Mutating a Minibinder Against ApaG

The target was the protein ApaG from Myxococcota.

Target sequence: MVVSTAITQGIRVTVSTVYVPTQSSPTEHRYVFAYTVRIANEGTEPAQLRTRHWIITHGSGKVEEVRGPGVVGQQPSLKPGEHFEYTSGCVLETPRGTMRGTYQMHRPDGRVFDAEIASFTLAMPHSLN

Starting binder sequence: DEEDEEFQIRLIKYYKKYKDEGYSDKEAFEKLKKRFYKELIKNPVLKQIFKIYKKAVLEELPYT

Here is the predicted structure of the unmutated complex.
Amino acid sequence: MVVSTAITQGIRVTVSTVYVPTQSSPTEHRYVFAYTVRIANEGTEPAQLRTRHWIITHGSGKVEEVRGPGVVGQQPSLKPGEHFEYTSGCVLETPRGTMRGTYQMHRPDGRVFDAEIASFTLAMPHSLN
Amino acid sequence: DEEDEEFQIRLIKYYKKYKDEGYSDKEAFEKLKKRFYKELIKNPVLKQIFKIYKKAVLEELPYT
């Protein structure tokens, strides 16, 4: 399901999530979620994704930050009308939590901006608690 | 959304059922596709849930 969307300077970031019980272990406080991000250039200028920044908040209040180059080993360049989609996993210590963040985008002329990843909830379905 | 959550629960339940019956992951997902066919063609959100779950089970996911 789409659980968040935001647009920044023509770059739309849309996220969908699913709980993954085959990789989870509640008795070991491990809750794995898959999330798919679609990054679409709805603007009129090209942009390249260079770095990511995630802020992950567990149901306990524990906060983790992740920064790194690219996404899934790539730094996609997006011409107007193009998109890039990838799926990654997030491990929580609680059956629910949140994620939010940014992608650092670069224009060909050297301008840099952060495309917003609007906050979304990761939650184990109720009947699996 | 309750419909999305209910679909997730059913998807997980039938996946486990097919695995318990001895099917490979590939075979199980072919059976899941057939079982949920009508829902998947009618509802893009449920189709996305199915796609993400399938990818998560069949592939090693890179982490955050």

All structures and binding outcomes described here were predicted by computation, and none was measured.

The first variant, I52V+T64V, was a predicted loss for binding. In the binder's third helix, I52 had lain against target S16, V18, A34 and T36, whereas the shorter valine reached only V18 and A34. At the binder's C-terminus, V64 added contact with target C90 but gave up threonine's side-chain hydrogen bond to the backbone of target G89. Either change could have been responsible.

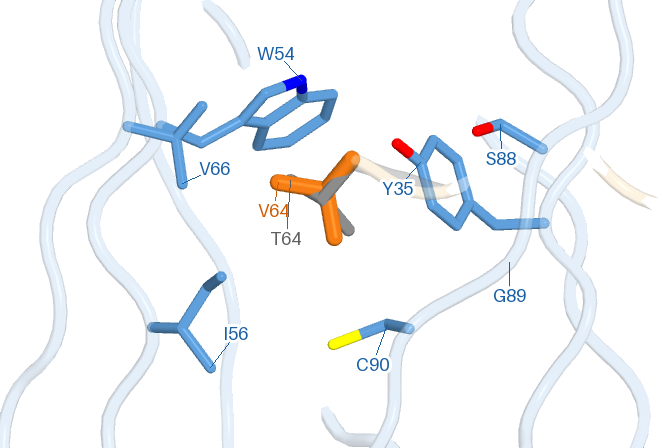
T64V near target W54, G89 and C90, with the old side chain gray, the new one orange and target residues blue. Only one of the repeated predictions is pictured each time, with dashes for its possible hydrogen bonds; the description keeps to bonds found in a majority of the models.

Following Q48V+Y63F, predicted binding was reduced relative to the starting design. Q48, in the third helix, had grazed target S16 and T36, and valine grazed only S16. In the binder's tail, F63 added contacts with target V32 and C90 but lacked the hydroxyl that had bonded to target Q23. Neither mutation was kept.

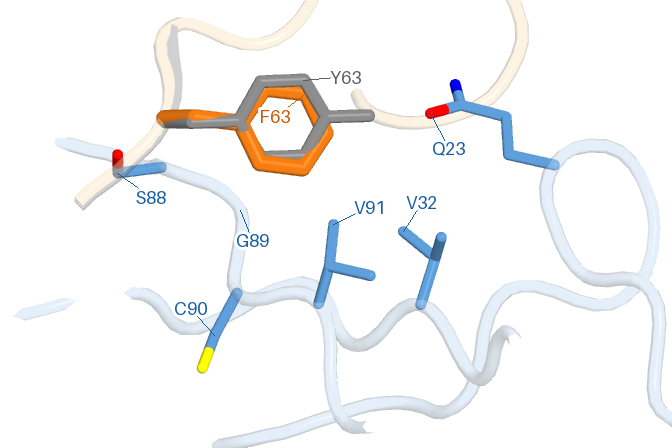
Y63F beside target Q23, V32, C90 and V91.

Q48S probably left the binder holding the target less tightly, according to the prediction. Serine still brushed target S16 but fell short of T36, suggesting that a small polar side chain covered this strand surface poorly.

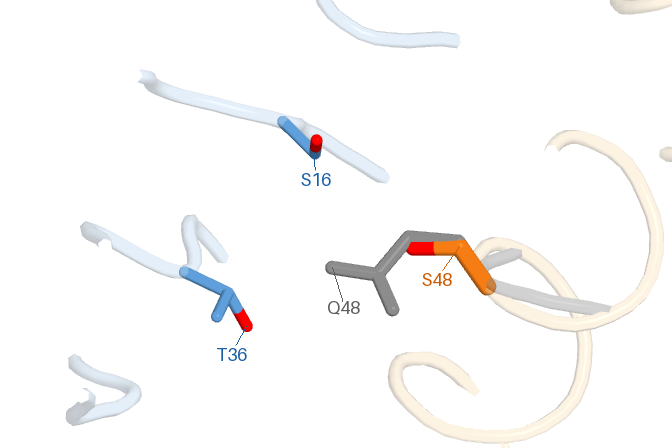
Q48S beside target S16 and T36.

Grafting I52T+T64V onto the running best, still the starting design, improved its predicted grip, and both mutations were carried forward. T52 lost contact with target S16 but kept V18 and A34, added Y35 and formed a hydrogen bond to T36. V64 exchanged target W54 for Y35 and C90 while retaining its backbone hydrogen bonds. Only position 52 distinguished this variant from the first, so threonine was preferred to valine there. The two are nearly the same size, which points to the hydroxyl and its hydrogen bond as the advantage. The contribution of T64V remained unknown.

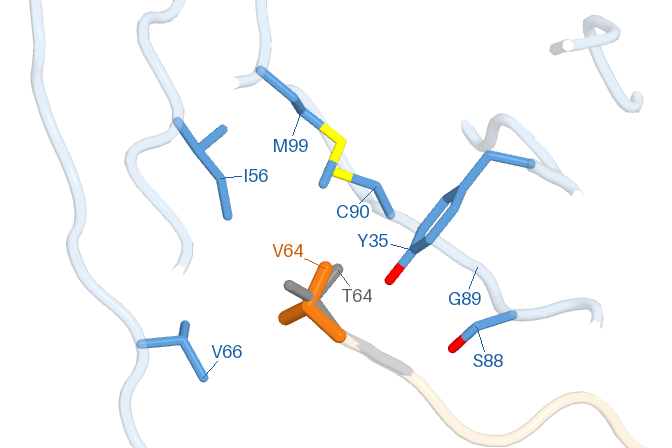
T64V among target Y35, I56, V66 and C90.

D25K+Y63F was computed to be binding-neutral and was not adopted. Position 25, in the second helix, had no lasting contact with the target whichever charge it carried. F63 lost the hydrogen bond to target Q23, but its ring covered target V32, G89, C90 and V91 as tyrosine's had.

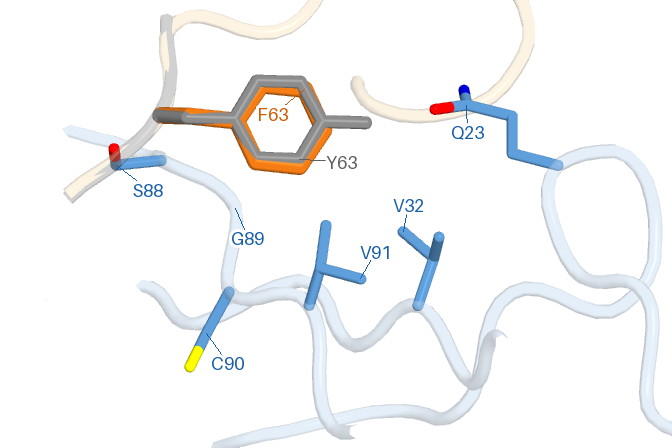
Y63F with target Q23, V32 and G89 through V91.

Following I12H+A56I, predicted binding was sharply reduced. In the first helix, I12 had rested on target P21 and L128, while the more polar histidine met T22 instead. In the third helix, isoleucine at 56 still touched target V20 but lost alanine's backbone hydrogen bond to target Q23. Binder E5, Q8 and I9 also lost interactions with target P125 or H126. Either the loss of a nonpolar anchor or the added bulk may have shifted the binder.

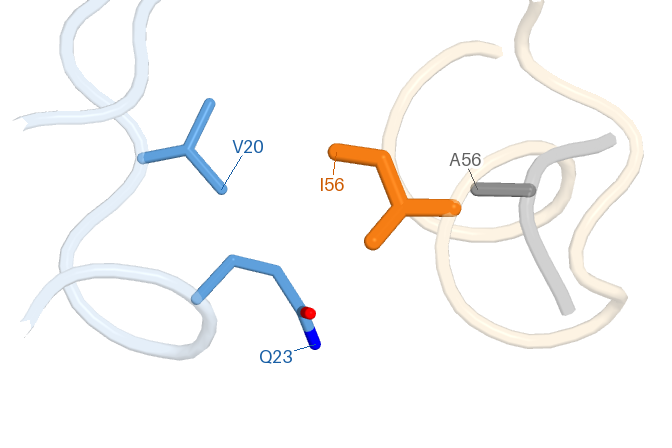
A56I near target V20 and Q23, with the old binder laid onto the new pose.

K55L was expected to leave the binder less tightly bound. Both side chains at this third-helix position touched target T87, but with leucine, binder L61 parted from T87, P62 parted from target V72, and E5 lost a hydrogen bond to target H126. A branched side chain may have fitted less easily than flexible lysine, disturbing the nearby tail.

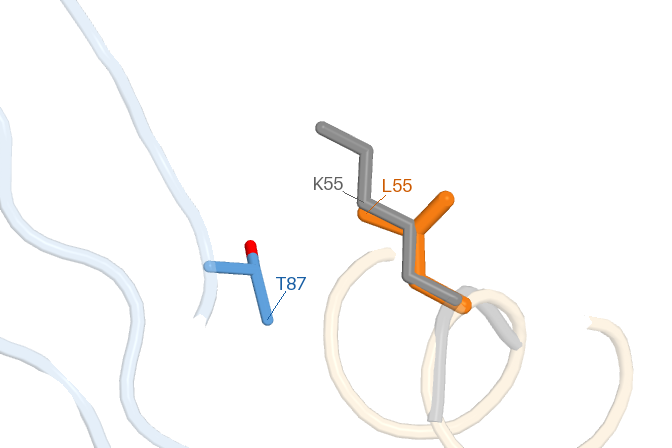
K55L beside target T87.

Grafting I49V+Y53F onto the running best left its modelled grip essentially unchanged, so the pair was set aside. Both third-helix residues stayed against target V18, and F53 also reached target P21. This nonpolar patch apparently tolerated the combined removal of a methyl group and a hydroxyl.

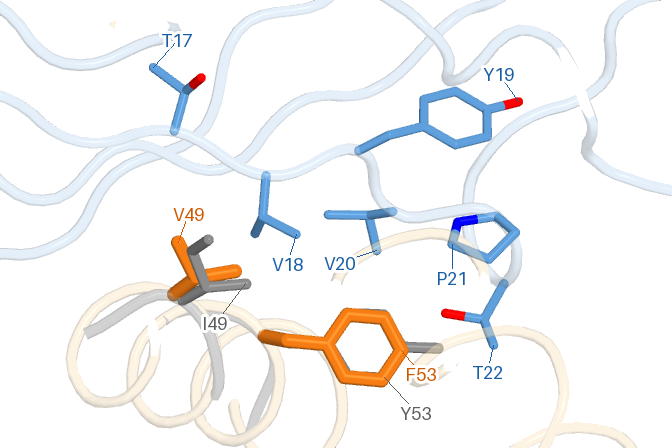
I49V+Y53F along target T17 through T22.

Y63F alone was neutral for predicted binding and was not retained. Again the ring stayed on target V32, G89, C90 and V91 while the bond to target Q23 disappeared. With no accompanying mutation, the result indicated that this hydrogen bond contributed little in the running best.

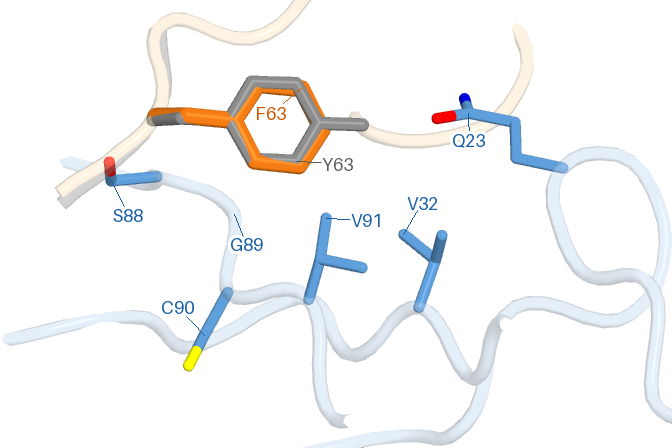
Y63F near target Q23, V32 and V91.

Following Y63E, computed binding was about the same, and tyrosine stayed. Glutamate gave up the ring's contacts and merely skimmed target S88 and G89. Meanwhile, binder L61 gained target G89, and V64 gained target W54 and M99. These neighbors may have compensated for the missing ring.

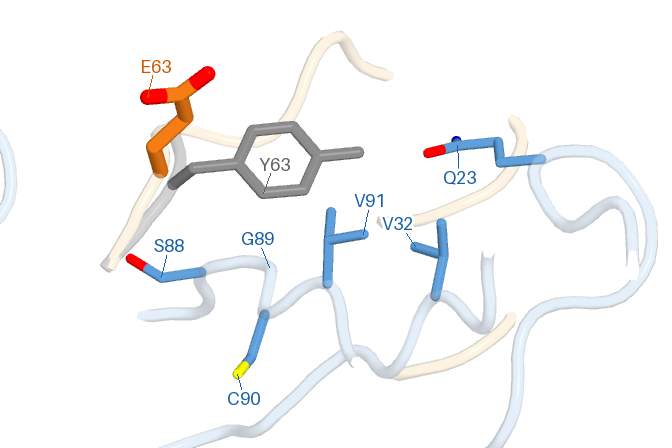
Y63E near target V32, S88, G89 and V91.

Q48V probably left the binder holding the target more tightly, by the prediction, and it joined the running best. Glutamine had by now settled against target T36, and valine contacted both T36 and S16, plausibly because its compact, branched shape suited the strand surface. The same mutation had been part of a losing pair earlier, but that variant carried Y63F and lacked I52T+T64V. A substitution's value can depend on its surroundings.

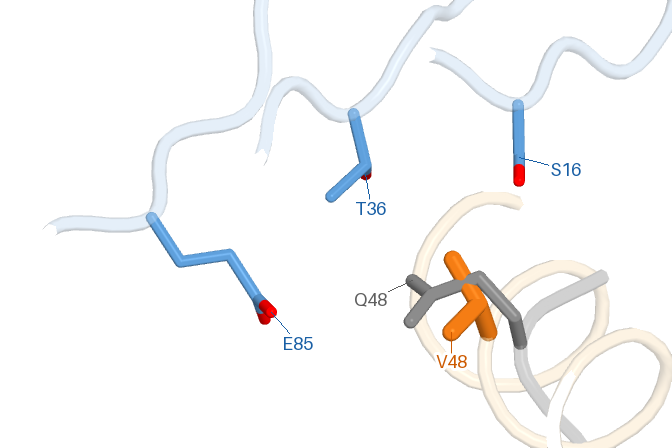
Q48V with target S16, T36 and E85.

A56L was a large predicted loss for binding. Alanine had sat against target V20, with its backbone bonded to target Q23. The leucine variant could not be placed reliably on the target, so there were no new contacts to interpret. Together with the earlier variant containing A56I, it suggested that this site had little room for a large side chain.

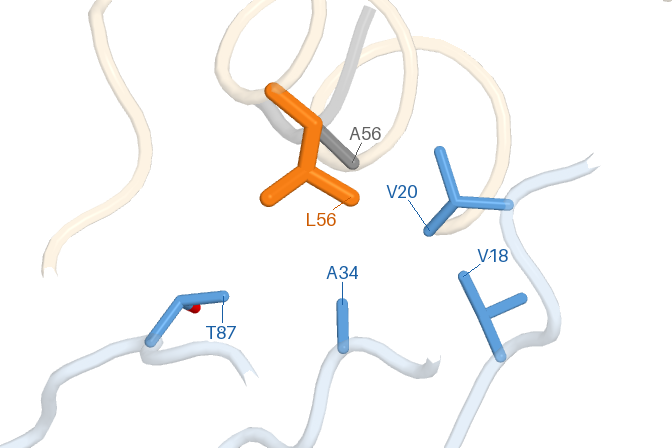
A56L with target V18, V20, A34 and T87.

Following D4L+Q8A, predicted binding was enhanced, and both first-helix mutations were kept. D4 had only brushed target M1 and V3, whereas leucine lay against target V2 and V3. A8 surrendered glutamine's contact with target P125 and its hydrogen bond to the backbone of target Y19, and scarcely reached target V18. The new hydrophobic contact may have outweighed those losses, although neither mutation was tested alone.

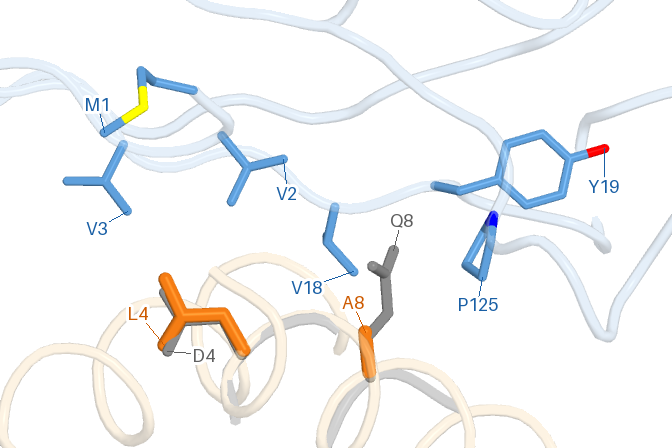
D4L+Q8A near target V2, V3, V18, Y19 and P125.

T52I+Y63E was expected to leave the binder far less tightly bound. Isoleucine regained target S16 but lost target Y35 and the hydrogen bond to T36, and binder V48 also slipped off T36. Glutamate again abandoned the ring's contacts with target C90 and V91. Since Y63E had been neutral in an earlier background, removal of T52 was the likelier cause, though the mutations may have acted together.

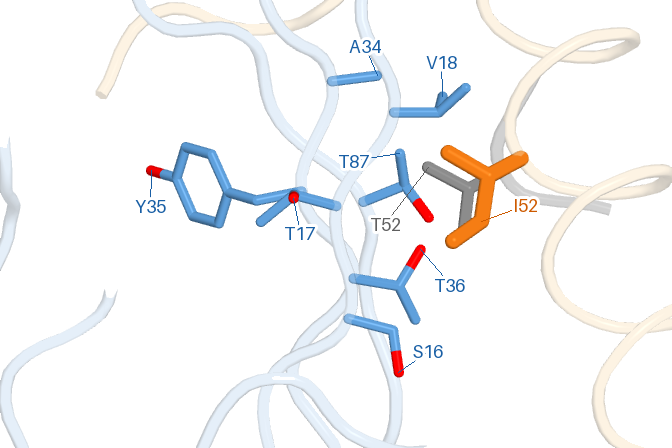
T52I among target S16, V18, A34, Y35 and T36.

Grafting V48T+L61Y onto the running best loosened its predicted grip. Threonine preserved valine's contact with target T36. In the tail, however, the larger Y61 moved from leucine's site on target A34 and T87 to Q23 and G89, and binder Y63 lost target C90. This rearrangement offered one explanation, but added polarity at position 48 could not be excluded.

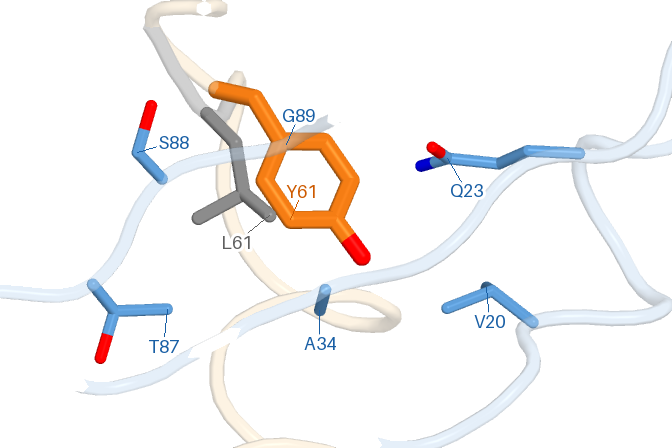
L61Y near target Q23, A34, T87 and G89.

I12M+K55S was a heavy loss for computed binding. Methionine kept target P21 but traded L128 for Y19. Serine hardly reached target T87, and binder L61 lost that residue too, as it had with K55L. This repetition suggested that lysine helped seat the tail, although the cost could not be divided between the mutations.

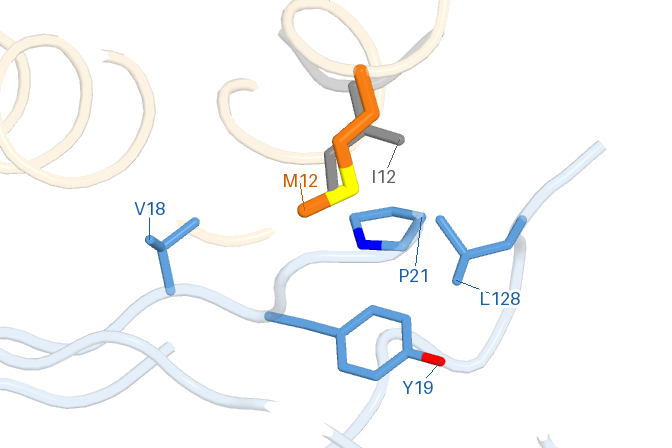
I12M beside target Y19, P21 and L128.

The best design overall carried D4L+Q8A+Q48V+I52T+T64V. Its interface was modelled with confidence, and it was predicted to bind far better than the starting design.

Final binder sequence: DEELEEFAIRLIKYYKKYKDEGYSDKEAFEKLKKRFYKELIKNPVLKVIFKTYKKAVLEELPYV

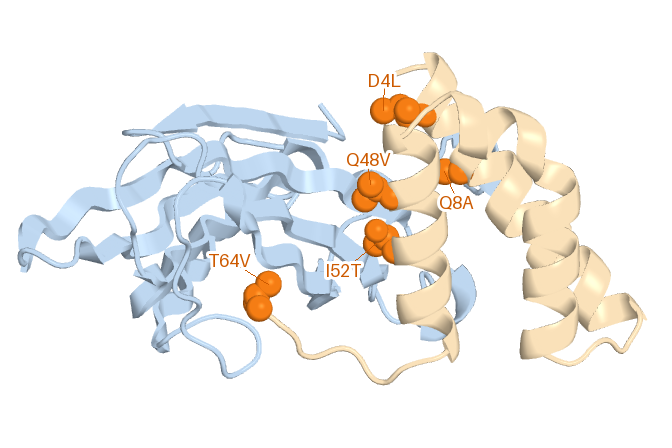
The final complex, with the target pale blue, the binder pale orange and side chains that differ from the start as orange spheres.

The predictions favored a binder whose third helix covered the target's strands with mostly nonpolar side chains and a well-placed hydroxyl. The clearest preferences were threonine at binder position 52, hydrogen-bonded to target T36, and, alongside that threonine, valine at 48. Hydrophobic residues at 49 and 53 covered target V18, lysine at 55 lay on target T87, and alanine at 56 fitted against target V20. Binder K51 formed a salt bridge with target E85 but was never varied.

Around this center, the favored first helix placed leucine at 4 against target V2 and V3, accompanied by alanine at 8, and isoleucine at 12 against target P21 and L128. The tail set L61 on target A34 and T87, bonded through its backbone to target G89, and tucked V64 among target Y35, I56, V66 and C90. Binder position 63 was tolerant when changed alone. The predictions argued against bulk at binder position 56, leucine at 55, serine at 48 and a purely nonpolar residue at 52, and, less certainly, against replacing binder I12 or L61.